The binder covers a surface of an ABC transporter from Corynebacterium where helices, strands and loops meet, mixing nonpolar side chains with charged groups and exposed backbone. The target sequence may represent just one domain of the transporter.

Target: MNGRIVTSDLSVGWSSDSTVLRDISLDMGVGVHCVVGPNGSGKTTLMRTLAGIIPALGGDLQVTGTVGYMSHRPGIYSQLSVEENLRQWAGILSPSDPSSFDVLIEEFRLDDIRGRSASELSQGQRQRLGLARAFLGDPDVIFIDEPTAGMDPSMKHVAHNVIESAGEHSCVVMSSHDVLEVSGIATDIVHISASAQVTQDSAANVAASQRRAIRLAVDASQSSTAMDLLAGANPSLGSSGWITVELSPEFSLSKIVAQLESNDVSIKAIDDLEVLRGYYKE

Starting binder, a 69-residue minibinder: MSVIEKILKVLRKYVDDYGEQYNYFEEKAKKSDEKNLRKVLQQLFFFVDVIDVEEEIFKEALKIYKESN

Predicted structure:
């Protein structure tokens, strides 16, 4: 059975008096569906509702298949070892025929710590265990709330590979602030705008509409001068003092650098941004 | 009383802030056939995880589950 999520005019919120998002119509099949939006936008509330953990406040929701879930705060039982945590959940999922987890231990590189008490794990190790737990029983639909928080780059790569591979056979729904995760592994983007509108589009269409931008760090005393020099590139001054500009033939990276330097504006740093419209992490 | 209703009784006794959510699981359990009851039970344990109950409350819920199988 192929995992699938279908909604029609779905409303979500933590309680009946606290609607966070409304008018949600989604159709998510096999693939990696990345939920993106600002912090506090309702990503977690949406995912909990789709997983059946909290009630929908309105509309229709159908989820086909078995479900795995990883919360953004993994509720790993601190007095149990890594292996004991996996065994406990495997028993909850299928008490008569618990699924094996030896492959998951290998995939998430948990071998060296499988006997270690969960109270001794780093945040990244705890996230790996929570993610492995979400894959127990090879679910048809897998919900993963911020799966790579606290992981080093090597382990983020491991996690991304497992998530991407799962998306070949399962409906994977993940949340992330990390634009790189969205650009690298998603088949679809579920975007929550600042105005709480929820849309679904293929990752390819989102990438095709993407405007390339950079951000520049300049000395605070030169910010106003830099903004004036870049006025034609739709500049914006961020809360951190970085200036974001849109690239174009008239404002290529080399031309921007040349313009600022010829006017004695010192560029301290440059970040090349691949940004979904209206959403990026500084 | 179903296993889900027994677990909800423990949760209501010790963690009383989630009445709407407990009612939700109770209604789902009443409407479900045997196959779907396993799904509801899994969702309930996902919920127990999400609200981060004290380990002793989780152990009591798990004991109820094990005694019912």
């Amino acid at each position: 059975m192929n995992g699938r999520i279908v909604t029609s005019d779905l409303s979500v919120g933590w309680s009946s008096d606290s609607t966070v998002l409304r008018d949600i119509s989604l159709d998510m099949g096999v693939g990696v569906h990345c939920v993106v939006g600002p912090n506090g936008s309702g990503k977690t509330t949406l995912m909990r509702t789709l997983a059946g953990i909290i009630p929908a406040l309105g509309g229709d929701l159908q989820v086909t298949g078995t479900v795995g879930y990883m919360s953004h705060r993994p509720g790993i039982y601190s007095q149990l070892s890594v292996e004991e945590n996996l065994r406990q959940w495997a028993g909850i999922l299928s008490p008569s025929d618990p699924s094996s987890f030896d492959v998951l231990i290998e995939e998430f590189r948990l071998d060296d710590i499988r006997g270690r008490s969960a109270s001794e794990l780093s945040q990244g190790q705890r996230q790996r265990l929570g993610l492995a737990r979400a894959f127990l029983g090879d679910p048809d639909v897998i919900f993963i709330d911020e799966p790579t928080a606290g992981m080093d780059p090597s382990m983020k790569h491991v996690a991304h590979n497992v998530i991407e591979s799962a998306g070949e056979h399962s409906c994977v729904v993940m949340s992330s602030h990390d634009v790189l995760e969205v650009s690298g592994i998603a088949t679809d983007i579920v975007h929550i705008s600042a105005s709480a509108q929820v849309t679904q589009d293929s990752a390819a269409n989102v990438a095709a509409s993407q405007r390339r931008a950079i951000r520049l760090a300049v000395d605070a005393s030169q910010s106003s001068t830099a903004m004036d020099l870049l006025a034609g590139a739709n500049p914006s001054l961020g809360s951190s003092g970085w200036i974001t500009v849109e690239l174009s033939p008239e404002f290529s990276l080399s031309k921007i650098v040349a313009q600022l330097e010829s006017n004695d504006v010192s560029i301290k740093a440059i970040d090349d941004l691949e940004v979904l419209r209206g959403y990026y992490k500084e | 009383m179903s296993v889900i209703e027994k677990i909800l009784k423990v949760l209501r006794k010790y963690v009383d802030d989630y009445g709407e959510q407990y009612n939700y699981f109770e209604e789902k359990a009443k409407k479900s056939d045997e196959k779907n009851l396993r799904k509801v039970l899994q969702q309930l344990f996902f919920f127990v995880d999400v609200i981060d109950v004290e380990e002793e409350i989780f152990k009591e819920a798990l004991k109820i589950y094990k005694e019912s199988n």

All structures and mutation effects here are computed by modelling the complex, not measured. Mutations are always in the binder, and the residues they contact belong to the target.

## Step 1: Positions 42 and 62

Binder Gln42 hydrogen-bonds to the backbone of target Leu93, while Leu62 rests on Gln88 and Ile92. What happens on changing glutamine 42 to aspartate and leucine 62 to tyrosine?

Prediction: Binding is greatly reduced, and no reliable binding arrangement emerges. Aspartate cannot donate a hydrogen bond as glutamine does, and tyrosine may be too bulky, but either could be responsible.

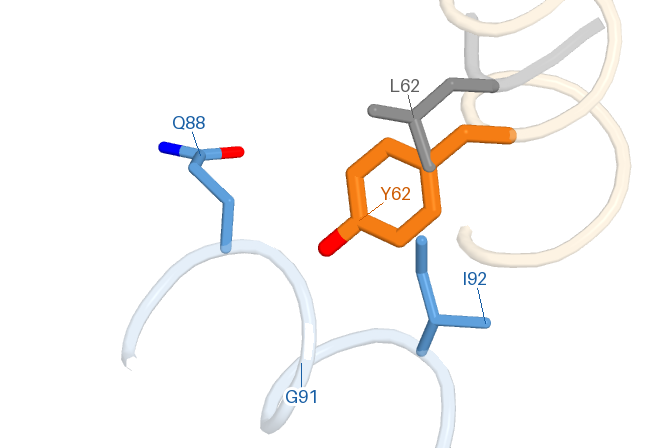
Leucine 62 to tyrosine near target Gln88, Gly91 and Ile92, with the old side chain gray, the new one orange and target residues blue. Only one of the repeated predictions is pictured each time, with dashes for its possible hydrogen bonds; the text counts only contacts that most of the models share.

## Step 2: Position 50

Binder Val50 lies against Arg48 and Ile53. What does mutating valine 50 to methionine do?

Prediction: Binding is improved, and the mutation is carried forward. Methionine keeps both partners and also reaches Trp14, so its longer, flexible side chain probably fills the space better.

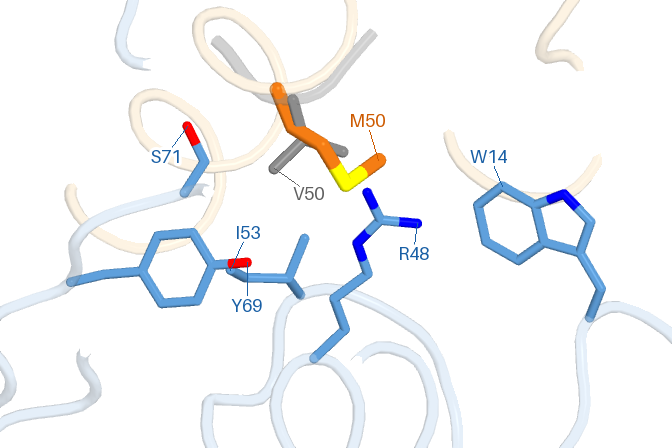
Valine 50 to methionine, with target Trp14, Arg48 and Ile53.

## Step 3: Positions 38, 47 and 55

Binder Arg38 touches Pro95, Phe47 touches Ile53, and Glu55 meets Tyr77 and hydrogen-bonds to Ser78. How do arginine 38 to isoleucine, phenylalanine 47 to leucine and glutamate 55 to proline fare together?

Prediction: Binding is sharply reduced. Ile38 has no lasting contact, Leu47 stays on Ile53, and Pro55 touches only Gln79. The lost contacts may contribute, as may proline's constraint on its helix.

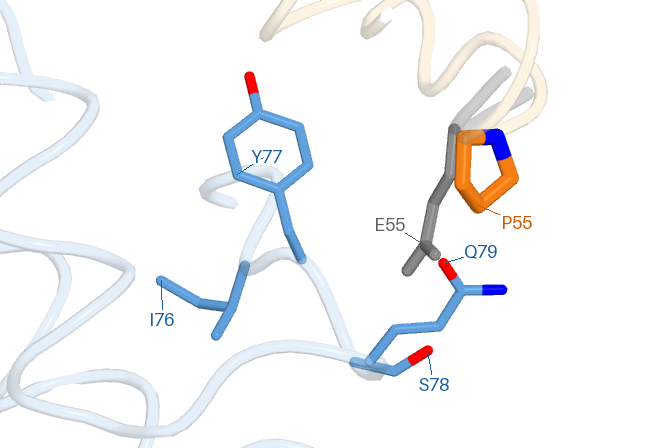
Glutamate 55 to proline, with target Tyr77, Ser78 and Gln79.

## Step 4: Position 65

Binder Tyr65 sits on Ile92 and hydrogen-bonds to the Gly91 backbone. Does tyrosine 65 to phenylalanine matter?

Prediction: Binding is essentially unchanged, and tyrosine stays. Phenylalanine loses the hydrogen bond but lies against Gly91 and Ile92, suggesting that the ring does most of the work.

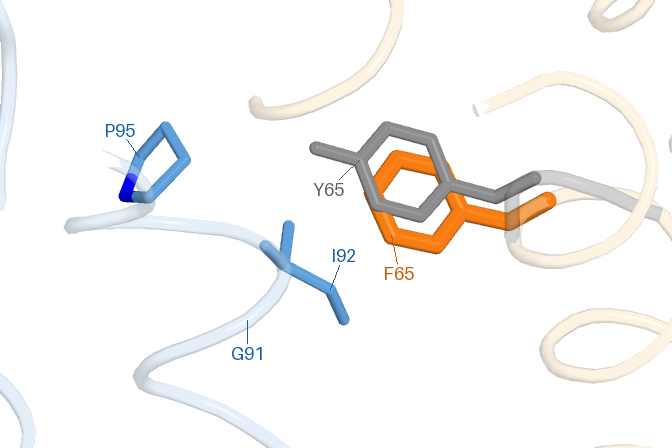
Tyrosine 65 to phenylalanine, beside target Gly91, Ile92 and Pro95.

## Step 5: Positions 38 and 45

Binder Arg38 contacts Pro95, and Phe45 covers Trp89 and Ile92. What follows from arginine 38 to isoleucine with phenylalanine 45 to methionine?

Prediction: The pair impairs binding. Ile38 again finds no stable partner, while Met45 keeps both neighbours. The cost could lie in losing arginine's reach or phenylalanine's broad face.

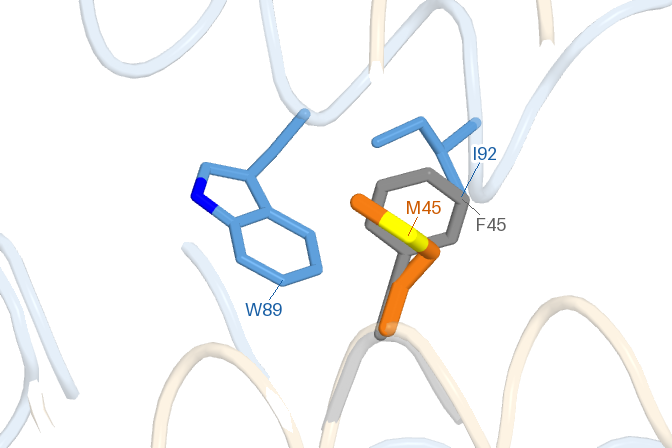
Phenylalanine 45 to methionine, with target Trp89 and Ile92.

## Step 6: Positions 24, 54 and 62

Binder Tyr24 lies on Gly52, Ile54 and Pro55 and hydrogen-bonds to the Gly52 backbone. Glu54 has no steady partner, and Leu62 meets Gln88 and Ile92. What about tyrosine 24 to tryptophan, glutamate 54 to aspartate and leucine 62 to valine?

Prediction: Binding is improved, and all three mutations are kept. Trp24 gives up the hydrogen bond but adds Ile53 to its contacts, Asp54 remains unengaged, and Val62 only grazes its neighbours. Broader coverage of the target loop is a plausible cause, though tryptophan is not tested alone.

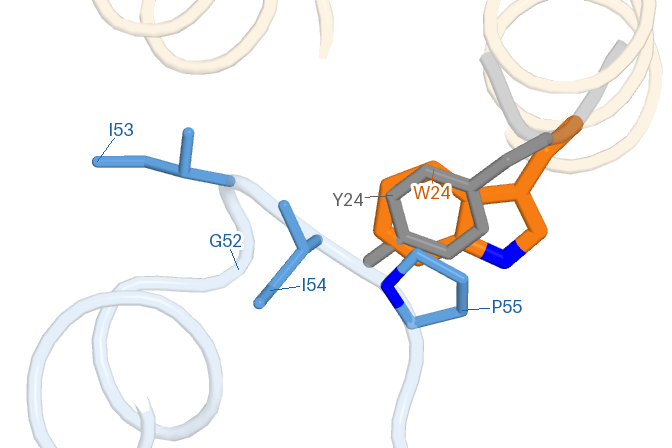
Tyrosine 24 to tryptophan, over target Gly52, Ile53, Ile54 and Pro55.

## Step 7: Position 16

Binder Asp16 sits in a loop, without consistent target contact. What does aspartate 16 to lysine do?

Prediction: Binding is about the same, so aspartate remains. Lysine finds no partner either, which probably explains why reversing the charge matters so little.

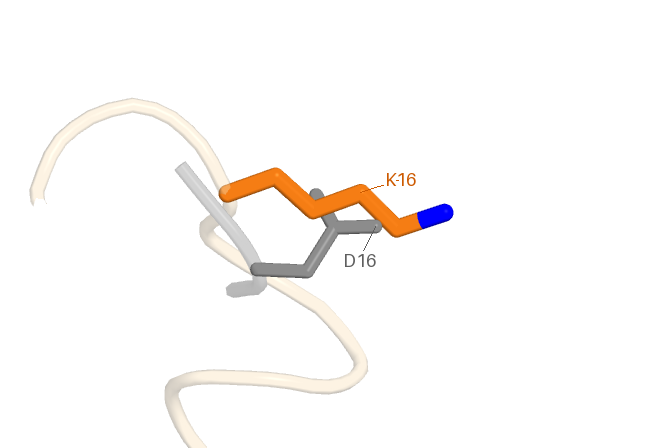
Aspartate 16 to lysine, with no target residue close enough to draw.

## Step 8: Positions 38, 43 and 65

Binder Arg38 now brushes Pro95. Gln43 touches Gly52 and hydrogen-bonds to the Ala51 backbone, while Tyr65 both touches Ile92 and bonds to its backbone. How do arginine 38 to threonine, glutamine 43 to leucine and tyrosine 65 to phenylalanine combine?

Prediction: Binding is severely reduced, leaving no dependable model of the complex. Phe65 alone was tolerated in an earlier design, so suspicion falls on the others, particularly Leu43, whose side chain cannot hydrogen-bond.

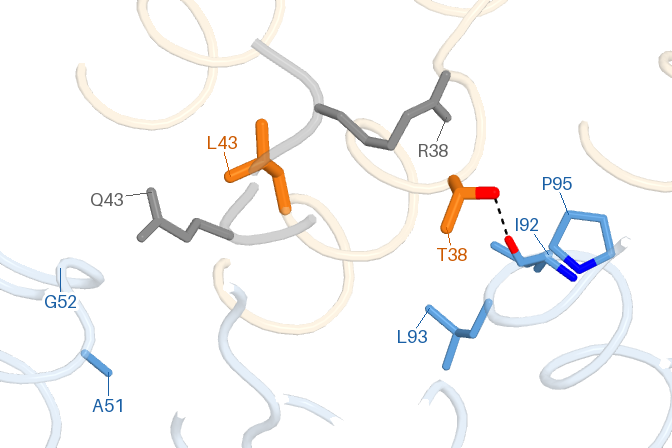
Glutamine 43 to leucine and arginine 38 to threonine, with target Ala51, Gly52 and Pro95.

## Step 9: Position 58

Binder Phe58 rests against Tyr77 and Trp89. What is the effect of phenylalanine 58 to tyrosine?

Prediction: Binding is largely unchanged, and phenylalanine is retained. Tyrosine lies along Gly75, Ile76 and Tyr77 and hydrogen-bonds to Trp89 and the Gly75 backbone. However, binder Phe45 and Phe46 lose touch with Trp89, perhaps cancelling the gain.

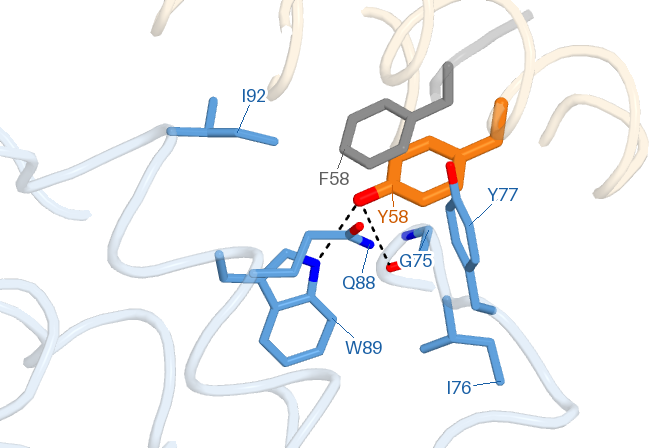
Phenylalanine 58 to tyrosine, with target Gly75, Tyr77 and Trp89.

## Step 10: Positions 45, 46 and 55

Binder Phe45 covers Trp89 and Ile92, and Glu55 touches Tyr77. Phe46 nestles among Ile53, Val67, Gly68, Tyr69, Trp89 and Leu93. What comes of phenylalanine 45 to leucine, phenylalanine 46 to isoleucine and glutamate 55 to histidine?

Prediction: Together they strongly impair binding. Leu45 and His55 keep the old partners, but Ile46 retains only Ile53 and Tyr69. An underfilled pocket is the likeliest explanation, although the mutations are not separated.

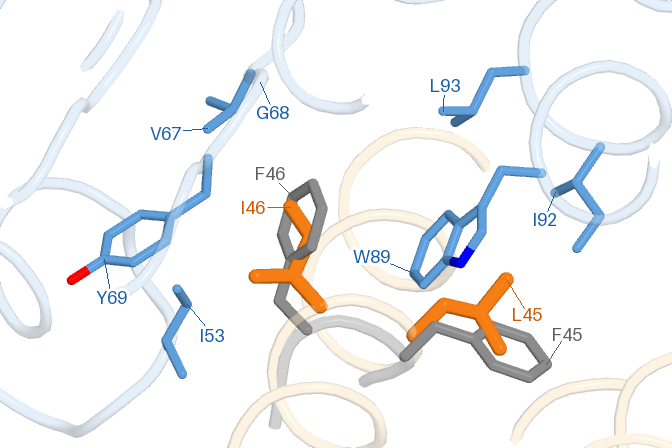
Phenylalanine 46 to isoleucine and phenylalanine 45 to leucine, with target Ile53, Tyr69, Trp89 and Ile92.

## Step 11: Positions 43 and 66

Binder Gln43 bonds to the Ala51 backbone, and Lys66 skims Gln88 and Gly91. How do glutamine 43 to asparagine and lysine 66 to arginine perform?

Prediction: Binding is reduced. Asn43 touches Gly52 but loses the hydrogen bond, and Arg66 makes no persistent contact. Asparagine carries the same amide as glutamine, but may be too short to reach.

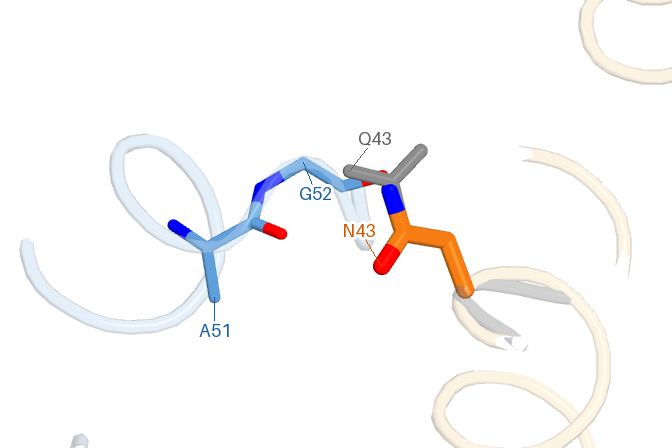
Glutamine 43 to asparagine, beside target Ala51 and Gly52.

## Step 12: Positions 55 and 59

Binder Glu55 touches Tyr77, while Lys59 has no regular partner. What happens with glutamate 55 to leucine and lysine 59 to leucine?

Prediction: The pair improves binding and joins the best design so far. Leu55 contacts Tyr77, Gln79 and Leu80, Leu59 meets Gln88, and binder Phe58 gains Gln88 and Ile92. Replacing these charges with leucines probably extends the nonpolar interface, though their separate shares are unknown.

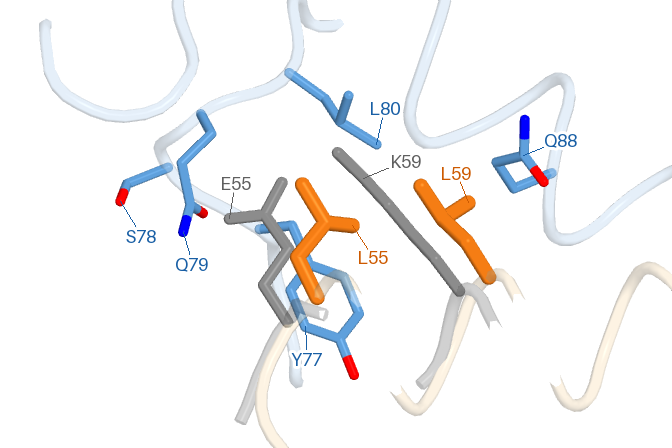
Glutamate 55 to leucine and lysine 59 to leucine, with target Tyr77, Gln79, Leu80 and Gln88.

## Step 13: Positions 25, 42 and 43

Binder Phe25 lies on Ile53, while Gln42 and Gln43 bond to the backbones of Ile92 and Ala51, respectively. What about phenylalanine 25 to methionine, glutamine 42 to arginine and glutamine 43 to arginine?

Prediction: Binding is greatly reduced. Met25 makes only glancing contact, Arg42 bonds instead to the Val67 and Leu93 backbones, and Arg43 loses the Ala51 bond. Binder Lys28 and Lys39 also lose their hydrogen bonds to the target backbone, so the bulky, charged arginines may unsettle the surrounding fit.

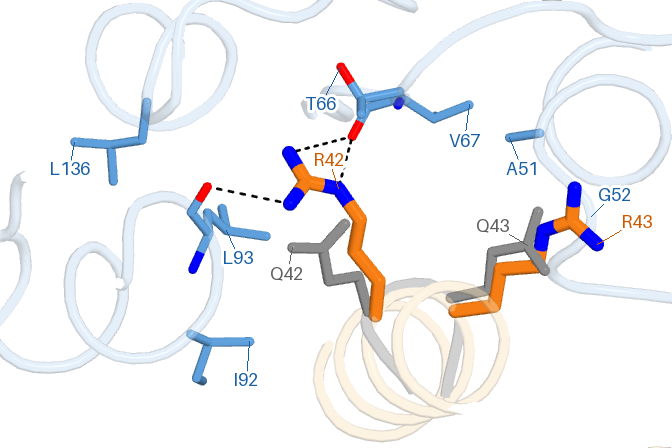
Glutamine 42 to arginine and glutamine 43 to arginine, with target Ala51, Val67, Ile92 and Leu93.

## Step 14: Positions 42 and 58

Binder Gln42 bonds to the Ile92 backbone, and Phe58 spans Tyr77, Gln88, Trp89 and Ile92. What results from glutamine 42 to glutamate with phenylalanine 58 to isoleucine?

Prediction: Binding is drastically reduced, and the binder cannot be placed with confidence. Glutamate lacks glutamine's hydrogen-bond donor and isoleucine lacks the ring, and either loss could matter.

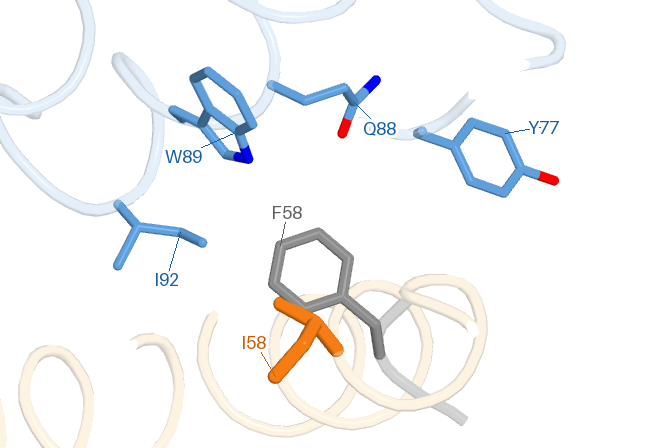
Phenylalanine 58 to isoleucine, with target Tyr77, Gln88, Trp89 and Ile92.

## What this target wants

The best design combines steps 2, 6 and 12. Its predicted binding is greatly improved over the start, and its interface is modelled with confidence.

Final binder: MSVIEKILKVLRKYVDDYGEQYNWFEEKAKKSDEKNLRKVLQQLFFFVDMIDVDLEIFLEAVKIYKESN

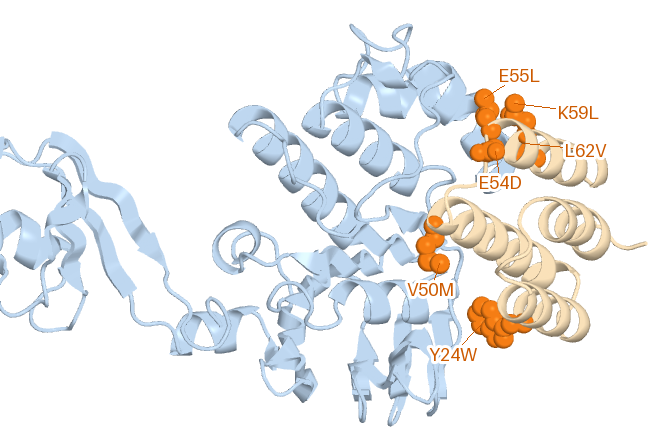
The final complex, with the target pale blue, the binder pale orange and side chains that differ from the start as orange spheres.

The predictions favor large nonpolar side chains on the target's loop from Gly52 to Pro55, supplied by binder Trp24, Phe25 and Phe47, with methionine nearby at binder position 50. Around target Trp89 and Ile92, they favor aromatic rings at binder positions 45, 46, 58 and 65, the last two accepting phenylalanine or tyrosine. Leucines at binder positions 55 and 59 extend this surface onto target Leu80 and Gln88.

Glutamines at binder positions 42 and 43 appear well suited to the target's exposed backbone. Binder Lys28 and Lys39 also bond to that backbone, and Asp49 forms a salt bridge with target Arg133, though these positions are untested.

The predictions argue against replacing either glutamine or Arg38, or trading the interface rings for nonaromatic side chains. Each of these warnings comes from combined mutations, so it is less certain for any single position.